The starting design was a nanobody (VHH) that had no well-defined modelled position on its target, 7,8-dihydroneopterin aldolase from Betaproteobacteria. The structures and binding effects described here may be plausible, but all were computed and none measured.

Target sequence: MRTAVRLKGLQLYAYHGLIAEERSLGQRFIFDVSCQLSEVCSHDDDQLQHSVGYDTLAEGISNISASEKFNTLEALAEAIARLLLFRHAAIESIDVSVTKHSPPMPFISEAASVEVSLGRAEMSRAS

Starting nanobody: EVQLVESGGGVVQPGGSLRLSCVASRIIYFSAGTAWYRQTPGNQRDWLATIYLSGSTDYADSVKGRFTVSRDNAKNTVYLQMNSLRPEDTALYYCRDEILKYWGQGTLVTVSS

The two are predicted to dock like this:
């Protein structure tokens, strides 16, 4: 049996970006997370020990977002993915999406987004 | 900004022991995943050990049984205890925050008679 846990549309006000106005004035960011869990035979024990709580995902995202002003959404998304994998042994792989509404550019678009996908086997070893 | 500072390097005889320390300037995520690496001239950095938020540890085969990684949360410090040192352990040793991917400046360990 394969199980996924998702947190969609978490909105946080933060100061990420390369542009000085982004870093001083801030903006709203939207986070989506999809966790693929380790295979289990059953959920009969009705316990979180083989799963992940939605509040703990939101806490992890909020803590990363509040602790640093990231220059790029790619770096922010990767840091979230790595933290959540490090915290939760039940997660085998994770997808993290970070979205800016109204990105500060000389074009008209609804949003700009970055998605990072990371598996437990891919984690950690710097080259 | 996070800065990592390694210390405890020096010169030691073969068979000796040395304890390295890694201190972070900001503590929030340091304990979630910290690793030790080493580098010899002209080579890439080699992973040695990781300590996770849970306290679980993982080691490279080359150092398993000789090196131990540990953490003191009260001091915001991660340690690398190196025992039964060999001349091939001579290298520049780095700690790394595995969440934000920040490196320390390194501390030199020399194992020679």
């Amino acid at each position: 049996m394969r199980t996924a846990v998702r947190l969609k549309g978490l909105q946080l006000y933060a100061y990420h970006g390369l542009i000085a106005e982004e870093r001083s004035l801030g903006q709203r960011f939207i986070f989506d997370v999809s966790c693929q869990l380790s295979e289990v035979c059953s959920h009969d024990d009705d316990q979180l020990q083989h799963s992940v709580g939605y509040d703990t995902l939101a806490e992890g995202i909020s803590n990363i977002s509040a602790s640093e002003k990231f220059n790029t959404l790619e770096a922010l998304a990767e840091a979230i993915a790595r933290l959540l994998l490090f915290r939760h042994a039940a997660i085998e792989s994770i997808d993290v999406s970070v979205t800016k509404h109204s990105p500060p550019m000389p074009f008209i678009s609804e949003a700009a987004s970055v998605e990072v996908s990371l598996g437990r086997a891919e984690m950690s070893r710097a080259s | 900004e996070v800065q990592l500072v390694e210390s405890g390097g020096g010169v030691v005889q073969p068979g000796g022991s040395l304890r390295l320390s890694c201190v972070a300037s900001r503590i929030i995520y340091f304990s979630a995943g910290t690793a030790w690496y080493r580098q010899t001239p002209g080579n890439q950095r080699d992973w040695l050990a990781t300590i996770y938020l849970s306290g679980s540890t993982d080691y490279a085969d080359s150092v398993k049984g000789r090196f131990t990684v540990s953490r003191d949360n009260a001091k915001n410090t991660v340690y690398l205890q190196m025992n039964s040192l060999r001349p091939e352990d001579t290298a520049l040793y780095y700690c790394r925050d595995e969440i934000l991917k920040y490196w320390g400046q390194g501390t030199l360990v020399t194992v020679s008679s």

Numbering runs sequentially along each chain, without an antibody scheme. Each mutant was built on and compared with the best design so far, called the reference.

## Mutant 1: position 101

Should lysine 101 to arginine be adopted in CDR3, the prediction was that the target would be held more weakly. The replacement kept the positive charge but spread it over a larger group. Neither design had a reliable pose, so contacts could not explain the difference. Lys101 stayed.

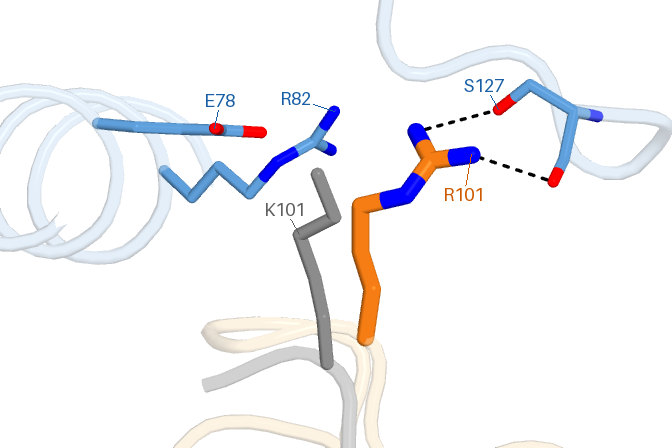
Lysine 101 to arginine with the target's Glu78, Arg82 and Ser127; close-ups show the old side chain in gray, the new in orange and target residues in blue. Only one of the repeated predictions is pictured each time, with dashes for its possible hydrogen bonds; the description keeps to bonds found in a majority of the models.

## Mutant 2: positions 33 and 98

The way I read the predictions, glycine 33 to tyrosine with glutamate 98 to serine was a loss for binding. The pair added a bulky ring to CDR1 and removed a negative charge from CDR3. The nanobody still had no settled placement, leaving the cause unclear, and neither replacement was kept.

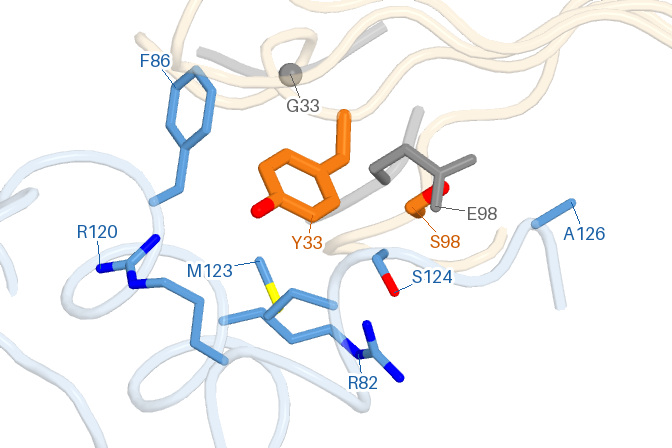
Glycine 33 to tyrosine and glutamate 98 to serine, with target residues including Arg82, Phe86 and Met123.

## Mutant 3: position 53

Relative to the reference, leucine 53 to glycine in CDR2 greatly strengthened the predicted association. A clear pose emerged, in which the backbone of Gly53 hydrogen-bonded to the backbone of Phe86, on a target helix. Glycine has no side chain and allows unusual backbone angles, which probably let the loop approach closely. This mutant became the reference.

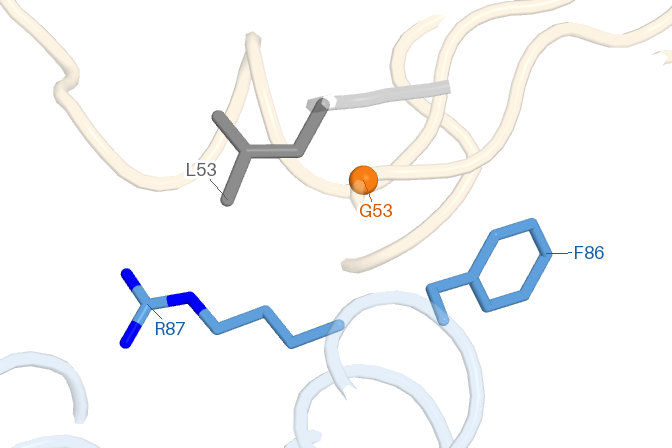
Leucine 53 to glycine, with the target's Phe86 and Arg87.

## Mutant 4: positions 52 and 53

With tyrosine 52 to phenylalanine and glycine 53 to asparagine in place, predicted binding fell sharply. Tyr52 had rested against the target's Phe86 and Met123, whereas Phe52, lacking the hydroxyl, kept only Phe86. Asn53 lay against the target's Arg87, but the backbone hydrogen bond was gone.

A new salt bridge from the nanobody's Arg26 to the target's Glu68 evidently did not compensate. Either CDR2 replacement could have been responsible, and both were dropped.

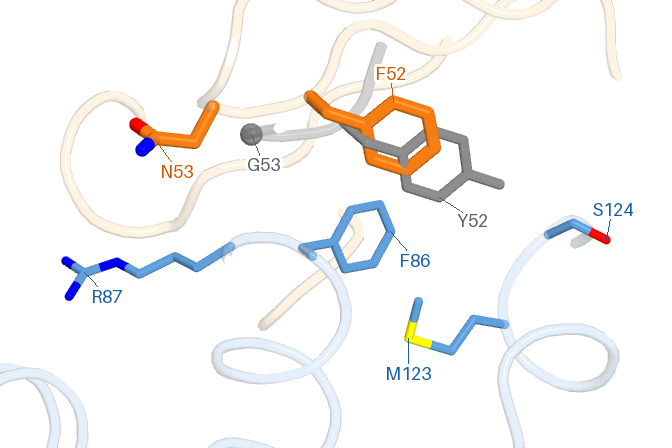
Tyrosine 52 to phenylalanine and glycine 53 to asparagine, with the target's Phe86, Arg87, Met123 and Ser124.

## Mutant 5: position 52

Had tyrosine 52 to arginine been adopted, the expected hold on the target would have been far weaker. The mutant lost its defined pose. A flexible, charged side chain was presumably a poor substitute for a ring against the target's hydrophobic Phe86 and Met123. Tyr52 was retained.

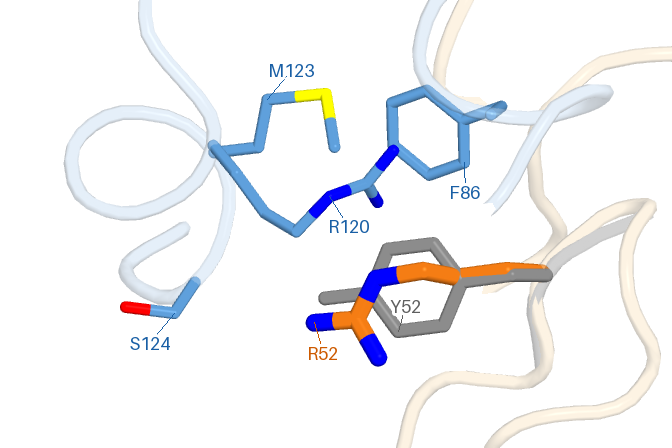
Tyrosine 52 to arginine, overlaid on the reference pose, with the target's Phe86, Arg120, Met123 and Ser124.

## Mutant 6: positions 33 and 54

As I saw it, glycine 33 to serine with serine 54 to aspartate was a large loss for predicted binding. Gly33 in CDR1 had grazed the target's Phe86, and Ser54 in CDR2 had brushed Phe86, Arg87 and Ala89. Afterwards no dependable placement remained. Added bulk or a poorly accommodated charge might have been the cause, but the two effects could not be separated. The reference stood.

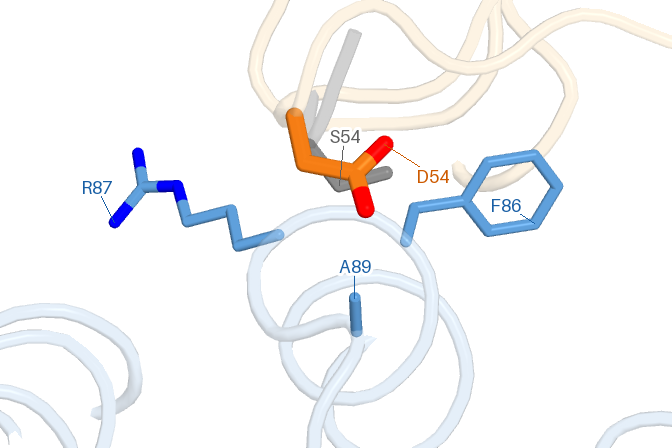
Serine 54 to aspartate, overlaid on the reference pose, with the target's Phe86, Arg87 and Ala89.

## Mutant 7: positions 29 and 100

Compared with the reference, tyrosine 29 to aspartate with leucine 100 to aspartate greatly weakened the modelled association. Tyr29 in CDR1 had lain against the target's Ser67 and Glu68, and Leu100 in CDR3 against Glu68 and Phe70. The mutant had no clear pose. Both replacements traded packing surface for negative charge near the target's acidic Glu68, so repulsion was a plausible contributor. Neither was kept.

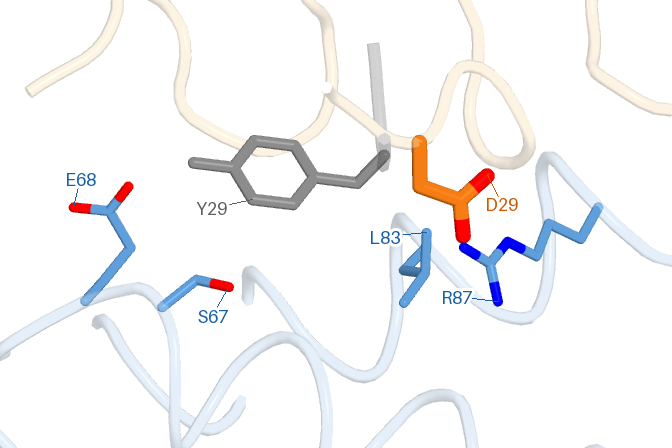
Tyrosine 29 to aspartate, overlaid on the reference pose, with the target's Ser67, Glu68, Leu83 and Arg87.

## Mutant 8: position 99

With isoleucine 99 to valine in CDR3, computed binding rose. Ile99 had pressed against Arg82, Leu83 and Phe86 on the target helix, while Val99 packed only on Leu83. The shorter contact list did not explain the gain. Perhaps valine, still hydrophobic and branched but one carbon smaller, let the loop sit more comfortably. It was carried forward.

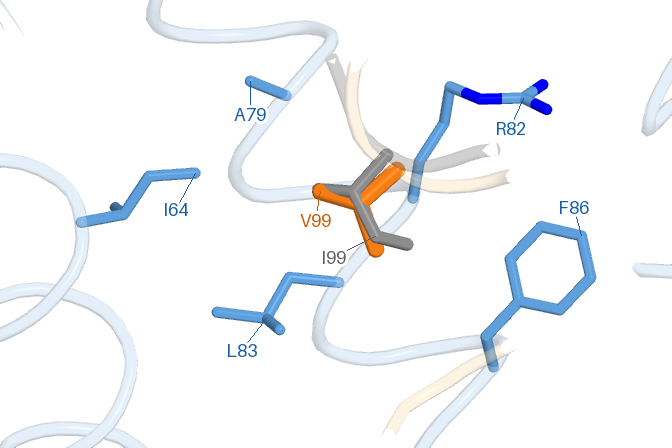
Isoleucine 99 to valine, with the target's Ile64, Ala79, Arg82, Leu83 and Phe86.

## Mutant 9: positions 28 and 29

Were isoleucine 28 to threonine and tyrosine 29 to histidine adopted, the target was predicted to be held about equally tightly. Ile28 had only skimmed the target's Asn63, Ser67 and Arg87, and Thr28 still skimmed Asn63 and Arg87. Tyr29 had packed against the target's Ile64, Ser67, Glu68 and Leu83 and hydrogen-bonded to Ser67, whereas His29 merely grazed Glu68.

The nanobody's Arg96 gained packing on the target's Ala126, which may have offset some of this, though the contacts did not fully explain the tie. The reference was unchanged.

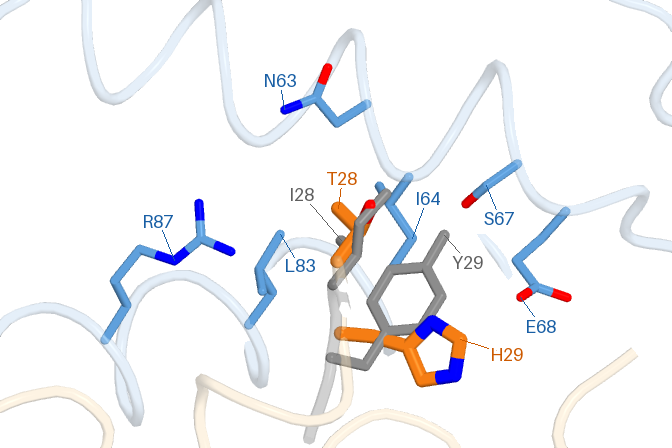
Isoleucine 28 to threonine and tyrosine 29 to histidine, with target residues including Asn63, Ile64, Ser67 and Glu68.

## Mutant 10: positions 31 and 34

To my eye, serine 31 to aspartate with threonine 34 to alanine was a gain for predicted binding. Ser31 had made no lasting contact, but Asp31 formed a salt bridge with the target's Arg87. Position 34 had no steady contact before or after, and the nanobody's Tyr29 stopped packing on the target's Ser67. The charge pairing was the likelier explanation, although an effect of Ala34 on CDR1 shape could not be excluded. Both entered the reference.

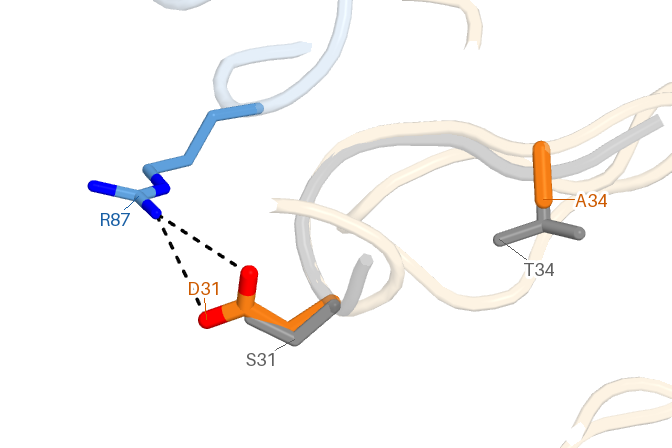
Serine 31 to aspartate and threonine 34 to alanine, with the target's Arg87.

## Mutant 11: position 33

Against the reference, glycine 33 to isoleucine greatly weakened the predicted association. Ile33 packed on the target's Phe86, which glycine had only grazed, and neighbouring Ala32 joined it. However, the nanobody's Arg26 lost its salt bridge to the target's Glu68, and Tyr29 lost hydrogen bonding to the target's Ser67 and Ile64 backbone.

The extra bulk seemed to displace CDR1, consistent with the poorer predictions for the mutants carrying tyrosine or serine here. Gly33 stayed.

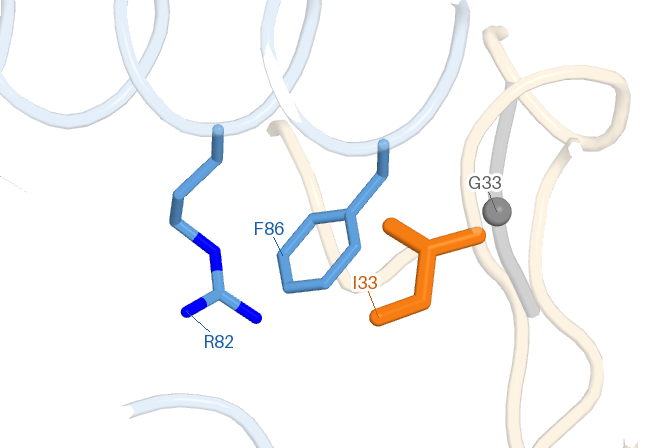
Glycine 33 to isoleucine, with the target's Arg82 and Phe86.

## Mutant 12: positions 31 and 98

With aspartate 31 to tyrosine and glutamate 98 to aspartate in place, modelled binding dropped steeply. Asp31 had paired with the target's Arg87. Glu98 had made a salt bridge and a backbone hydrogen bond with the target's Arg82, while lying against Phe86. The mutant had no reliable pose. Tyrosine removed a charge and the shorter aspartate may have lacked reach, so either charge pairing could have suffered. Both replacements were discarded.

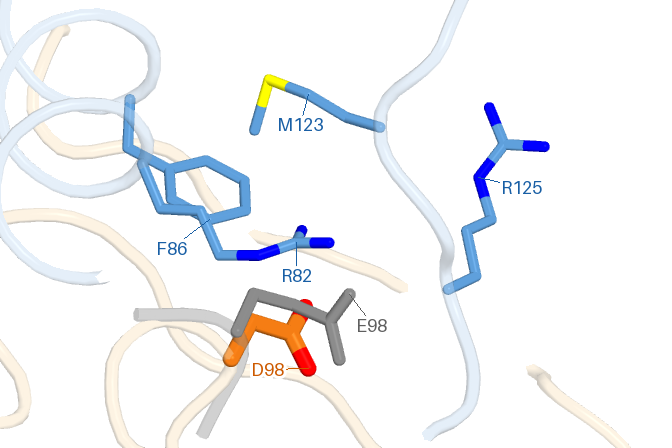
Glutamate 98 to aspartate, with the target's Arg82, Phe86, Met123 and Arg125.

## Mutant 13: position 52

Had tyrosine 52 to asparagine been adopted, the predicted hold would have been weaker. Asn52 still touched the target's Phe86 but no longer Met123. The nanobody also lost the Gly53 backbone bond to Phe86, the Asp31 salt bridge to Arg87 and the packing of framework Tyr37 on Ala126, while Tyr29 gained packing on the target's Asn63. Such scattered changes suggested that Tyr52 helped seat the whole nanobody, and it was retained.

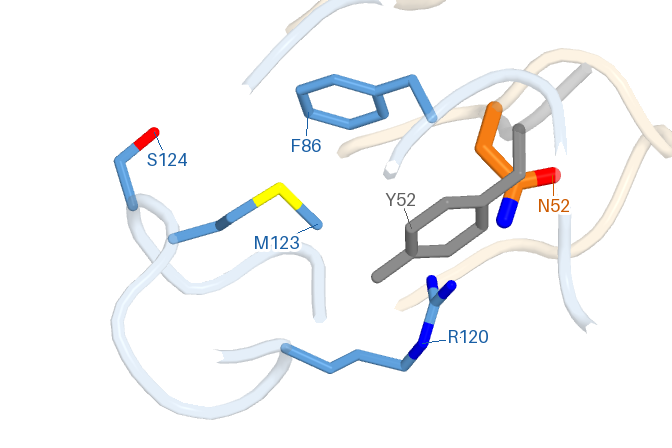
Tyrosine 52 to asparagine, with the target's Phe86, Arg120, Met123 and Ser124.

## Mutant 14: positions 99 and 101

The way I saw it, valine 99 to threonine with lysine 101 to asparagine was a heavy loss for predicted binding. Val99 had packed on the target's Leu83. Lys101 had formed a salt bridge with the target's Glu78 while lying against the like-charged Arg82. No defined pose survived. Threonine brought a hydroxyl to a hydrophobic contact, and asparagine may have been too short to reach Glu78, but neither was tested alone. The reference stood.

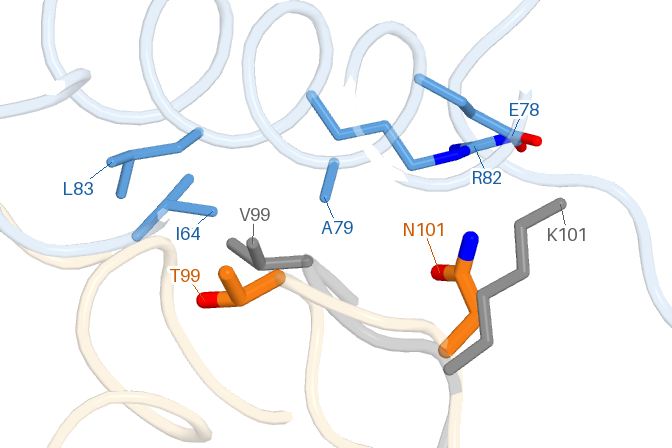
Valine 99 to threonine and lysine 101 to asparagine, with target residues including Glu78, Arg82 and Leu83.

## Mutant 15: positions 101 and 102

Relative to the reference, lysine 101 to glutamine with tyrosine 102 to histidine strengthened the predicted association. Gln101 exchanged the salt bridge to the target's Glu78 for a hydrogen bond and still packed on Arg82, now without a positive charge beside it. Tyr102 had only brushed the target's Glu68, and His102 made no persistent contact.

Relief of repulsion with enough reach preserved would fit the arginine and asparagine mutants too, although His102 may have contributed. Both CDR3 replacements were carried forward.

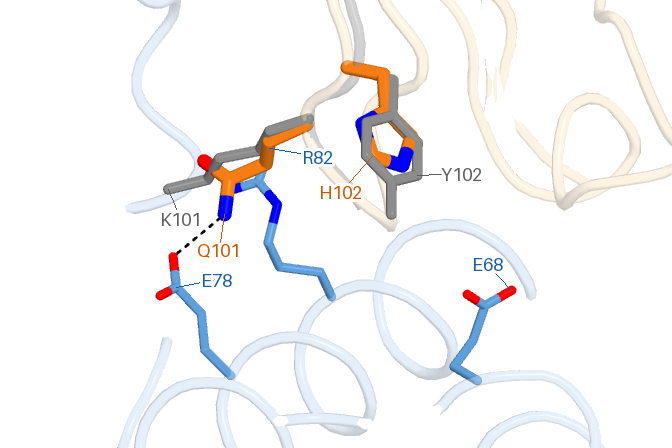
Lysine 101 to glutamine and tyrosine 102 to histidine, with the target's Glu68, Glu78 and Arg82.

## Mutant 16: positions 52 and 98

With tyrosine 52 to asparagine and glutamate 98 to asparagine in place, computed binding fell. Asn52 again kept the target's Phe86 and lost Met123. Neutral Asn98 preserved the backbone hydrogen bond to the target's Arg82 and the packing on Phe86, but not the salt bridge.

Elsewhere, the nanobody's Asp58 gained a hydrogen bond to the target's Ser124, while Arg26, Ala32 and Tyr37 lost hold of the target's Glu68, Arg87 and Ala126, respectively. Since Asn52 had been unfavorable alone, the cost of Asn98 was uncertain. Neither was kept.

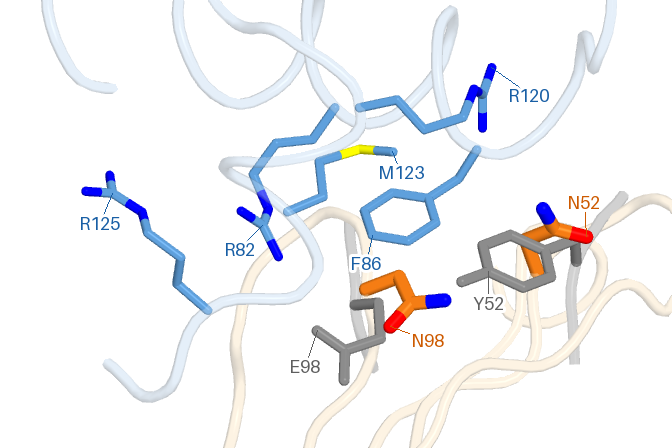
Tyrosine 52 to asparagine and glutamate 98 to asparagine, with target residues including Arg82, Phe86 and Met123.

## What the predictions favored

The best design was mutant 15, carrying Asp31, Ala34, Gly53, Val99, Gln101 and His102. It had a well-defined modelled interface and far stronger predicted binding than the start.

Final nanobody: EVQLVESGGGVVQPGGSLRLSCVASRIIYFDAGAAWYRQTPGNQRDWLATIYGSGSTDYADSVKGRFTVSRDNAKNTVYLQMNSLRPEDTALYYCRDEVLQHWGQGTLVTVSS

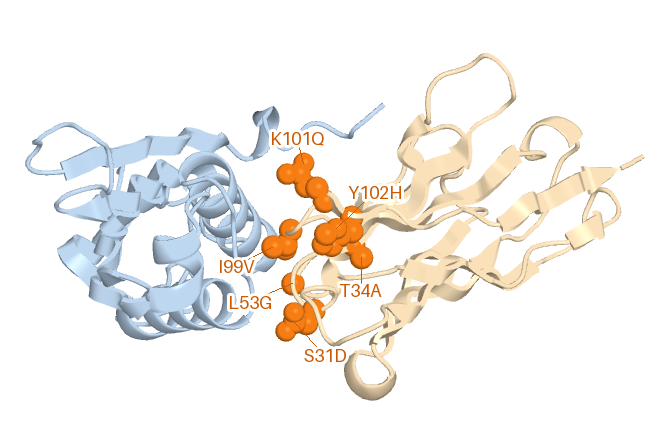
The whole final complex, with the target in pale blue, the nanobody in pale orange and side chains that differ from the start as orange spheres.

The predictions favored a close fit to the target helix bearing Arg82, Leu83, Phe86 and Arg87. Around Phe86, that meant glycine at nanobody positions 33 and 53, with Tyr52 extending to the target's Met123. The target's Leu83 suited the small hydrophobic Val99, and its Arg87 and Arg82 suited the acidic Asp31 and Glu98. Neutral, polar Gln101 fitted between the target's Glu78 and Arg82.

Around this core, the nanobody's Arg26 and Leu100 met the target's Glu68, and Tyr29 met Ile64, Ser67 and Leu83, though a mutant with histidine there fared about as well. Framework Tyr37, Trp47 and Trp103 covered the target's Arg125 and Ala126 between them.

The predictions argued against side chains at nanobody positions 33 and 53 and against replacing Tyr52. Less firmly, because the evidence came from paired replacements or a design without a clear pose, they disfavored acids near the target's Glu68, a polar residue at 99, a shorter or neutral one at 98, and positive charge at 101.